# Side-chain edits in a minibinder against a Nocardia anti-sigma factor

A valine stands among the acidic side chains of a largely helical site on the target, an anti-sigma factor from Nocardia. Facing it is a 63-residue minibinder with two helices joined by a loop. None of these binders has been made or assayed, so every structure and binding outcome here is computed.

Target sequence, possibly a single domain of the protein: MGVRVPADHRHLTMLRGITETALLLAEFALDEVTDLQVAIDEVVTGLVDAAIDGSTIACDLTVDRGRVAVCVSGTAGTRDVIDRNGLGWHVIRTITGTPIANIGGFDIMSGGYPVSVEFVRETGDRSR

Starting binder sequence: SEEMEEFADYLFERADEQAVRYAAFAKEHGKTLPQGNKPMHTEADLRRGLYEHVRKIIRAVEQ

Backbone model:
């Protein structure tokens, strides 16, 4: 499942609602939905803050029984979009354990740097 | 810190909104929502459980 929204703060509520509903329909426990949404929000907020005008944020969820894989991507105006020493990254790392950030070279076609953050969360009693 | 306090305030404000939305979702779909091993379905119960979990997140981030 994937969601694409314009990279601006006015659309983050819709992104949040769609991903939240998907997780609830997949019957994840509320603690896991909350953890995932906090991590997604931190990633998305950081990407929107650094996004070039007219770009989009993509959030792709791969839901399997007891597991969810998340990839959030966008186009940043700077390579320094991920502040590994900031509170946002600390929150993401605390909740997800092993987030992976990829920042590509400048892309002439988009006019910016492609960026993605990926993480996986396994949920408790739903692992079977 | 002021940044951590702002983060905490954000999480609690979000939890208030979540409690409303999750109660509506449970009612619309005729089911309870699991939090750990507890089936949750009223806005008051959901808010209490969400607040408890938000406090756990805050403690984990502060360590």
């Amino acid at each position: 499942m994937g969601v694409r929204v314009p990279a601006d703060h006015r659309h983050l509520t819709m992104l949040r609602g769609i991903t939240e509903t998907a997780l609830l329909l997949a019957e994840f426990a509320l603690d896991e939905v909350t953890d995932l949404q906090v991590a997604i929000d931190e990633v998305v907020t950081g990407l929107v803050d650094a996004a070039i005008d007219g770009s989009t944020i993509a959030c792709d969820l791969t839901v399997d029984r007891g597991r969810v894989a998340v990839c959030v991507s966008g186009t940043a105006g700077t390579r320094d979009v991920i502040d590994r020493n900031g509170l946002g990254w600390h929150v993401i790392r605390t909740i997800t354990g092993t987030p992976i950030a990829n920042i590509g070279g400048f892309d002439i076609m988009s006019g910016g740097y492609p960026v993605s953050v990926e993480f996986v969360r396994e949920t408790g009693d739903r692992s079977r | 810190s002021e940044e951590m306090e702002e983060f905490a305030d954000y999480l609690f404000e979000r939890a208030d909104e979540q409690a409303v939305r999750y109660a509506a979702f449970a009612k619309e779909h005729g089911k309870t929502l699991p939090q750990g091993n507890k089936p949750m379905h009223t806005e008051a119960d959901l808010r209490r459980g969400l607040y408890e979990h938000v406090r756990k997140i805050i403690r984990a981030v502060e360590q």

The valine is target Val38, and binder Phe7 and Leu11 rest against it. Each candidate is compared with the baseline, the best design so far, which at first is the starting binder.

Candidate 1. R14L is predicted to tighten the binder's hold on the target. In the binder's first helix, Arg14 forms a salt bridge with target Asp41 but also lies near the positive charge of target Arg16. Leucine only grazes this area. Meanwhile binder Gln18 gains hydrogen bonds to target Glu20 and Thr34, and binder Tyr22 loses its bond to Glu20. Relief of repulsion and the new bonds plausibly outweigh the losses, and R14L joins the baseline.

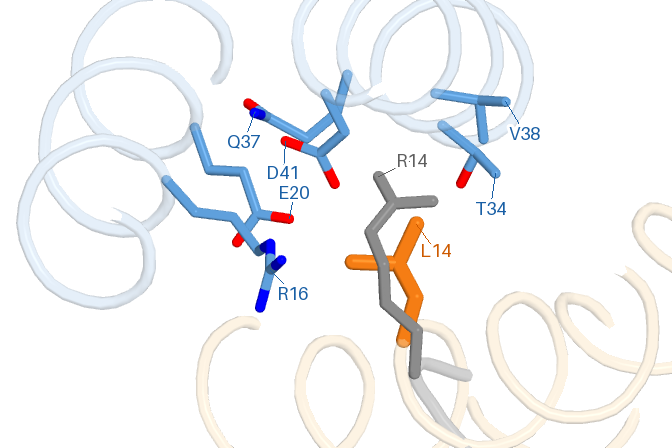
R14L near target Arg16, Glu20, Val38 and Asp41, with the old side chain gray, the new one orange and target residues blue. Only one of the repeated predictions is pictured each time, with dashes for its possible hydrogen bonds; the description keeps to bonds found in a majority of the models.

Candidate 2. The binder bearing E17K is expected to engage the target about as tightly as the baseline does. Reversing this first-helix charge removes a salt bridge with target Arg16, and binder Gln18 and Tyr22 each lose some packing. The bridge may be worth little, as is common where water competes for charged groups. Glu17 stays.

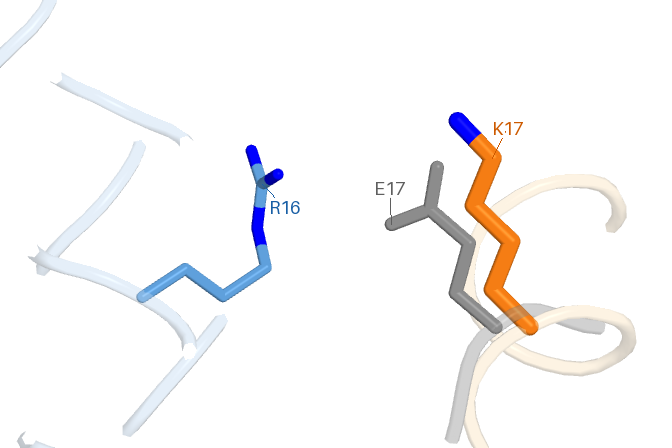
E17K beside target Arg16.

Candidate 3. The F25I mutant should, by prediction, bind much as the baseline does. Phe25, late in the binder's first helix, lies against target Leu24 and Leu25, whereas isoleucine only brushes Leu24. Packing also lapses between binder Tyr22 and target Val33, and between binder Leu33 and target Leu30. The contacts do not explain why these losses cost so little. The edit is not kept.

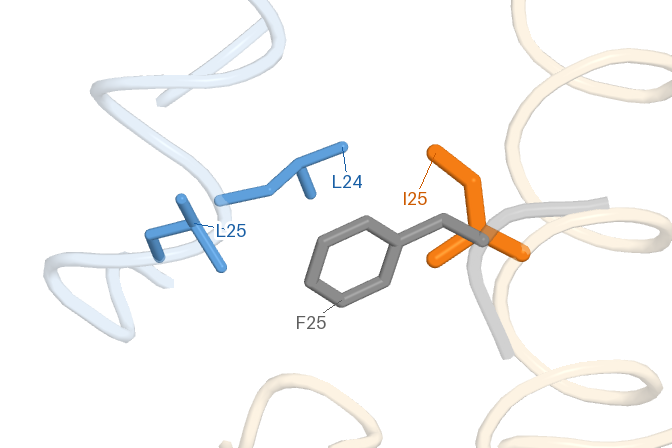
F25I with target Leu24 and Leu25.

Candidate 4. F7H leaves the predicted hold far looser than the baseline's. In the binder's first helix, Phe7 nestles against target Val38 and Val91. Histidine gives up both, instead touching target Leu87 and hydrogen bonding to target Glu42. The two valines probably need a large nonpolar partner, for which a smaller, polar ring is a poor substitute even with an added bond. Phe7 stays.

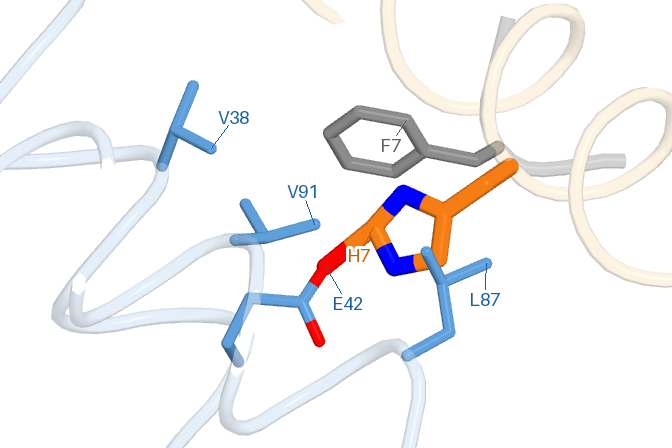
F7H among target Val38, Glu42, Leu87 and Val91.

Candidate 5. With Y10R, the binder is modelled to engage the target about as tightly as the baseline. Binder Tyr10, in the first helix, leans on target Val38 and Asp41 and hydrogen bonds to the latter. Arginine instead forms a salt bridge with target Glu42, which binder Phe7 now also contacts. The exchange appears roughly even, and the baseline keeps tyrosine.

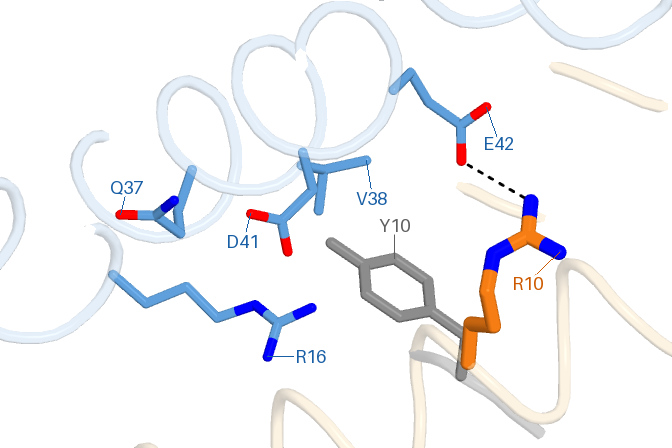
Y10R near target Val38, Asp41 and Glu42.

Candidate 6. The V54I mutant is expected to bind about as avidly as the baseline. Val54, in the binder's second helix, has no lasting contact with the target, and isoleucine's extra carbon just reaches target Thr34. So light a touch probably buries too little surface to matter, and the edit is set aside.

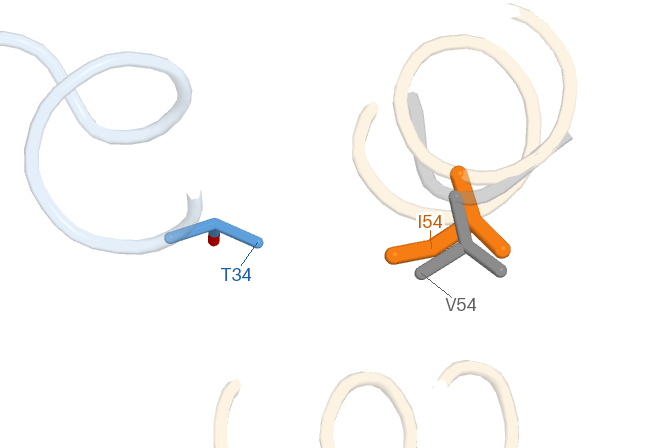
V54I next to target Thr34.

Candidate 7. Q35F leaves the computed hold essentially as it was. In the binder's loop, Gln35 rests on target Leu30. Phenylalanine extends that contact to target Asp31, and the backbone of binder Gly36 gains a hydrogen bond to the same aspartate. Why these additions bring no clear benefit is not evident from the contacts. The baseline is unchanged.

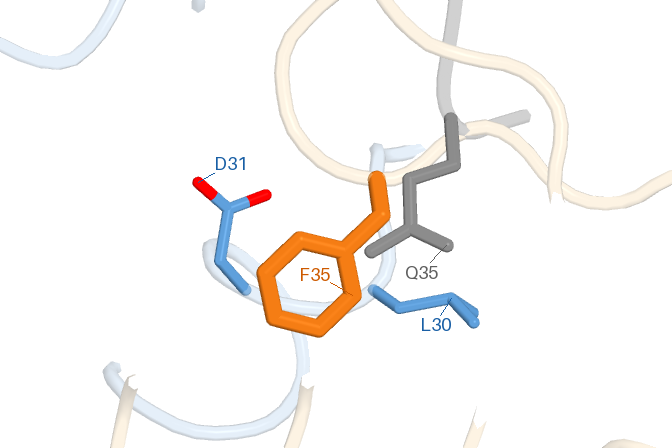
Q35F with target Leu30 and Asp31.

Candidate 8. The binder bearing L14N is predicted to engage the target far less tightly than the baseline does. Binder Leu14 makes only glancing contact with target Arg16, Glu20, Val38 and Asp41. With asparagine there is no reliable model of the complex, so its contacts cannot be read. Asparagine is more polar and less suited to helices than leucine, and it may unsettle the first helix, though that is conjecture. Leu14 stays.

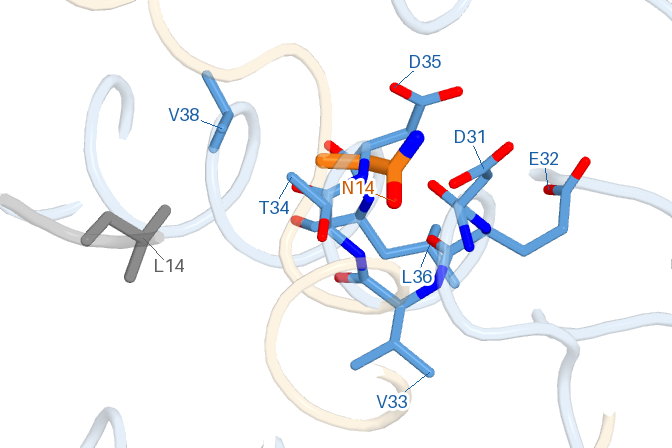
L14N laid onto the baseline's pose, with target residues including Asp31, Thr34, Asp35 and Val38.

Candidate 9. The Y22F mutant should, in the model, bind more avidly than the baseline. At this first-helix position, both rings sit against target Glu20, Leu24, Leu30 and Val33. The tyrosine has lacked its hydrogen bond to Glu20 since R14L, so removing the hydroxyl may spare the cost of burying an unpaired polar group in a mostly nonpolar patch. Y22F is carried forward.

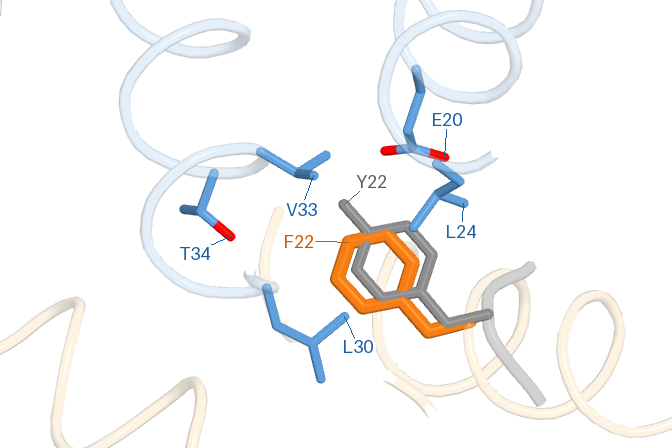
Y22F among target Glu20, Leu24, Leu30 and Val33.

Candidate 10. Q35I makes the predicted hold tighter than the baseline's. Where the loop glutamine meets target Leu30, isoleucine meets both Leu30 and Asp31, and the backbone of binder Gly36 gains a hydrogen bond to Asp31. Phenylalanine makes the same contacts without a gain, so they cannot be the whole explanation. A compact, branched side chain may fit or steady the loop better, although the baseline now also differs by Y22F. Q35I is kept.

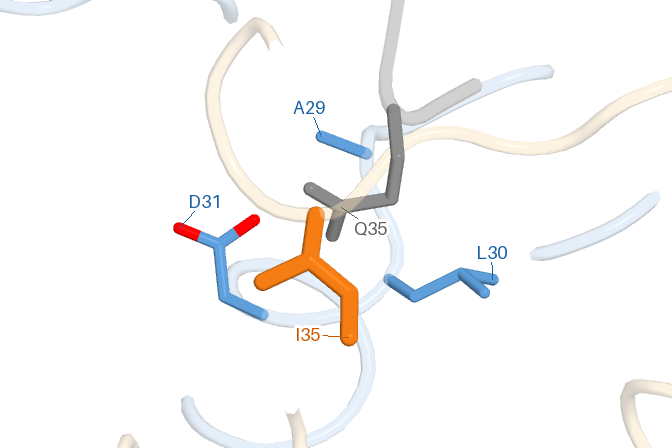
Q35I beside target Ala29, Leu30 and Asp31.

Candidate 11. The binder carrying E17D is computed to engage the target about as tightly as the baseline. Aspartate keeps the negative charge on a shorter arm, and the salt bridge from the first helix to target Arg16 disappears. As with E17K, this suggests that the bridge contributes little. The edit is not adopted.

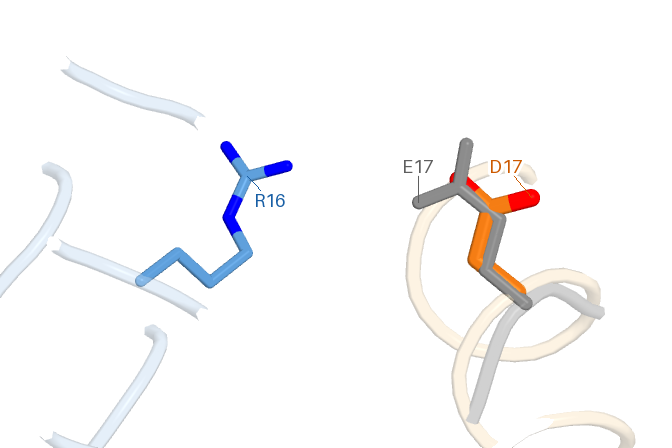
E17D beside target Arg16.

Candidate 12. The E62A mutant is predicted to bind much as the baseline does. Neither side chain, near the end of the binder's second helix, keeps up any contact with the target. Elsewhere binder Leu33 gains packing against target Glu27, while binder Gln18 loses packing against target Glu20. The position seems peripheral, and Glu62 remains.

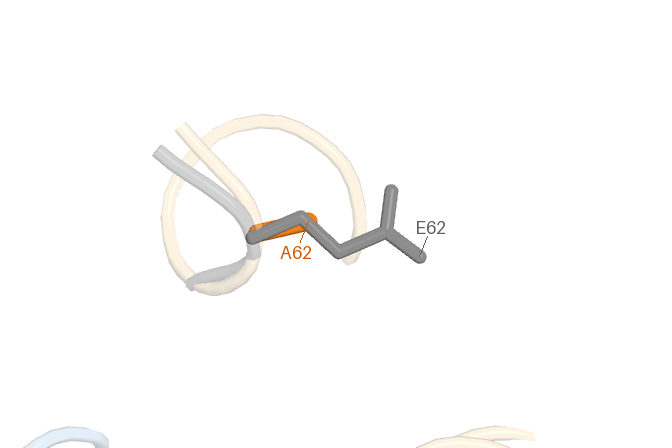
E62A, with no target residue near enough to draw.

Candidate 13. H29L leaves the modelled hold about where it was. His29, at the end of the binder's first helix, skims target Leu25, while leucine finds no steady partner. The salt bridge between binder Lys31 and target Glu27 also goes, which suggests that neither contact bears much load. His29 stays.

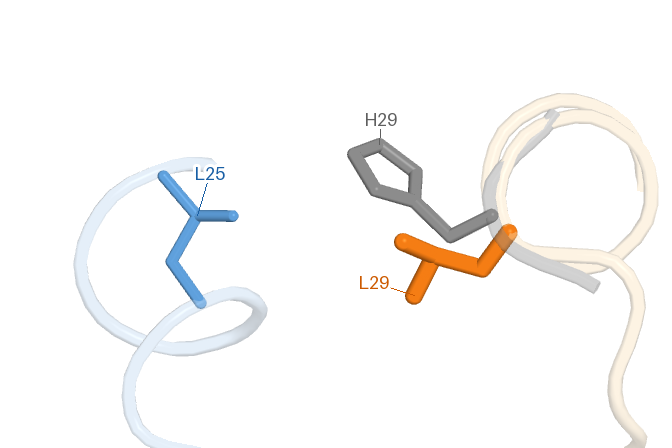
H29L near target Leu25.

Candidate 14. The binder bearing F25Y is expected to engage the target about as tightly as the baseline does. Either ring reaches from the first helix to cover target Leu24 and Leu25. The added hydroxyl may remain in water, where it would neither help nor hinder. The baseline keeps phenylalanine.

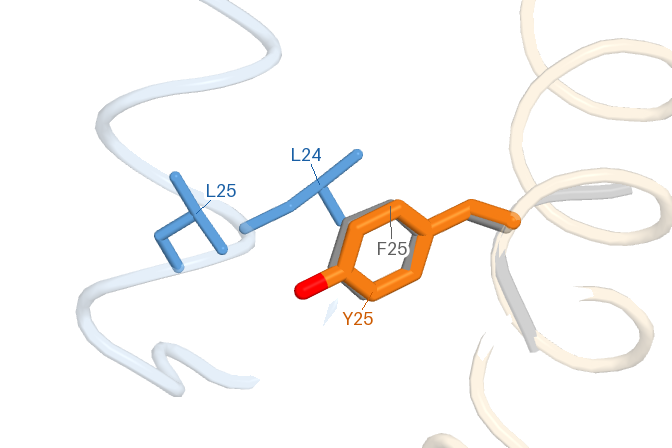
F25Y with target Leu24 and Leu25.

Candidate 15. The G36N mutant should, by computation, bind about as avidly as the baseline. This loop position keeps its hydrogen bond to target Asp31, understandably, since the bond comes from the backbone. Binder Leu33 gains contact with target Glu27 as binder Ile35 loses contact with Asp31, perhaps an even trade. Gly36 stays.

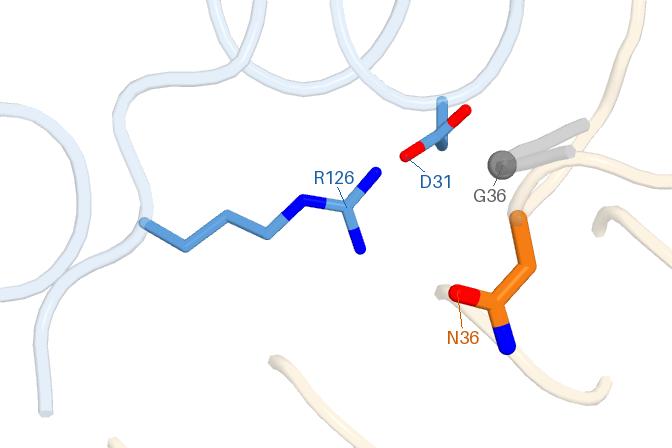
G36N with target Asp31 and Arg126.

Candidate 16. A60G leaves the predicted hold much the same. Ala60, in the binder's second helix, lightly touches target Thr94, and glycine has only marginal contact with target His90 and Thr94. Binder Glu17 loses its bridge to target Arg16, and binder Gln18 its packing against target Glu20, both losses that earlier candidates tolerate. The edit is not kept.

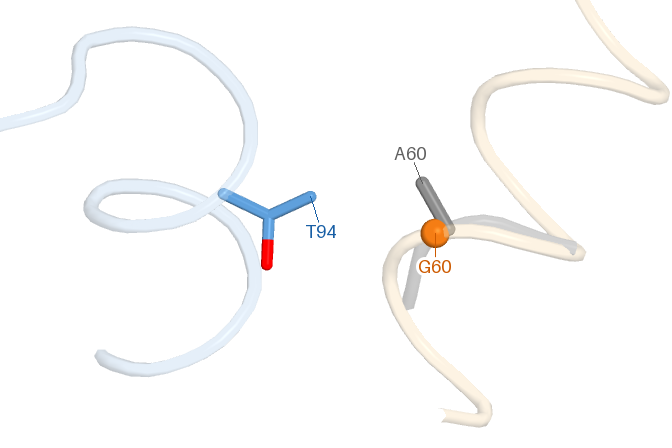
A60G next to target Thr94.

The best design overall is candidate 10, which combines R14L, Y22F and Q35I and is predicted to bind far better than the starting binder, with a confidently modelled interface.

Final binder sequence: SEEMEEFADYLFELADEQAVRFAAFAKEHGKTLPIGNKPMHTEADLRRGLYEHVRKIIRAVEQ

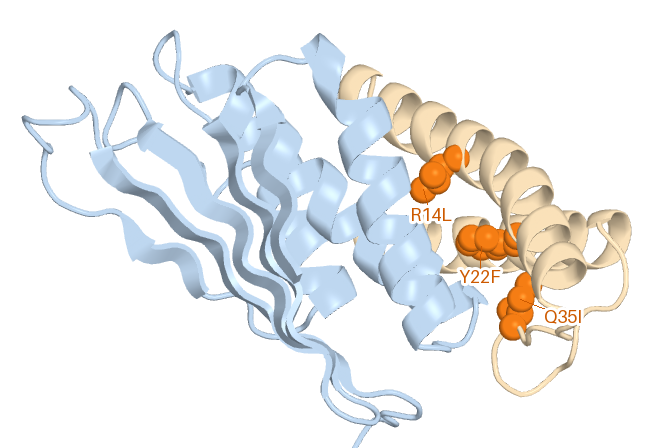
The whole final complex, with the target pale blue, the binder pale orange and the side chains changed by R14L, Y22F and Q35I as orange spheres.

Against this target, the predictions favor a largely nonpolar face on the binder's first helix, despite the site's many acids. That means phenylalanine at position 7 for target Val38 and Val91, leucine at 14 near target Arg16, and phenylalanine at 22 for target Leu24, Leu30 and Val33. In the loop they favor isoleucine at 35, against target Leu30 and Asp31. Binder Leu11, Gln18, Arg21, His53 and Val61 supply further packing and polar contacts, though no edit tests them.

Binder positions 10, 17, 25, 29, 36, 54, 60 and 62 accept the replacements tried without a clear predicted gain, so an extra contact is no guarantee of a better design. The predictions weigh most heavily against histidine at 7 and asparagine at 14. They also favor avoiding arginine at 14, where it faces a like charge, and a hydroxyl on the ring at 22 when it has no partner on the target.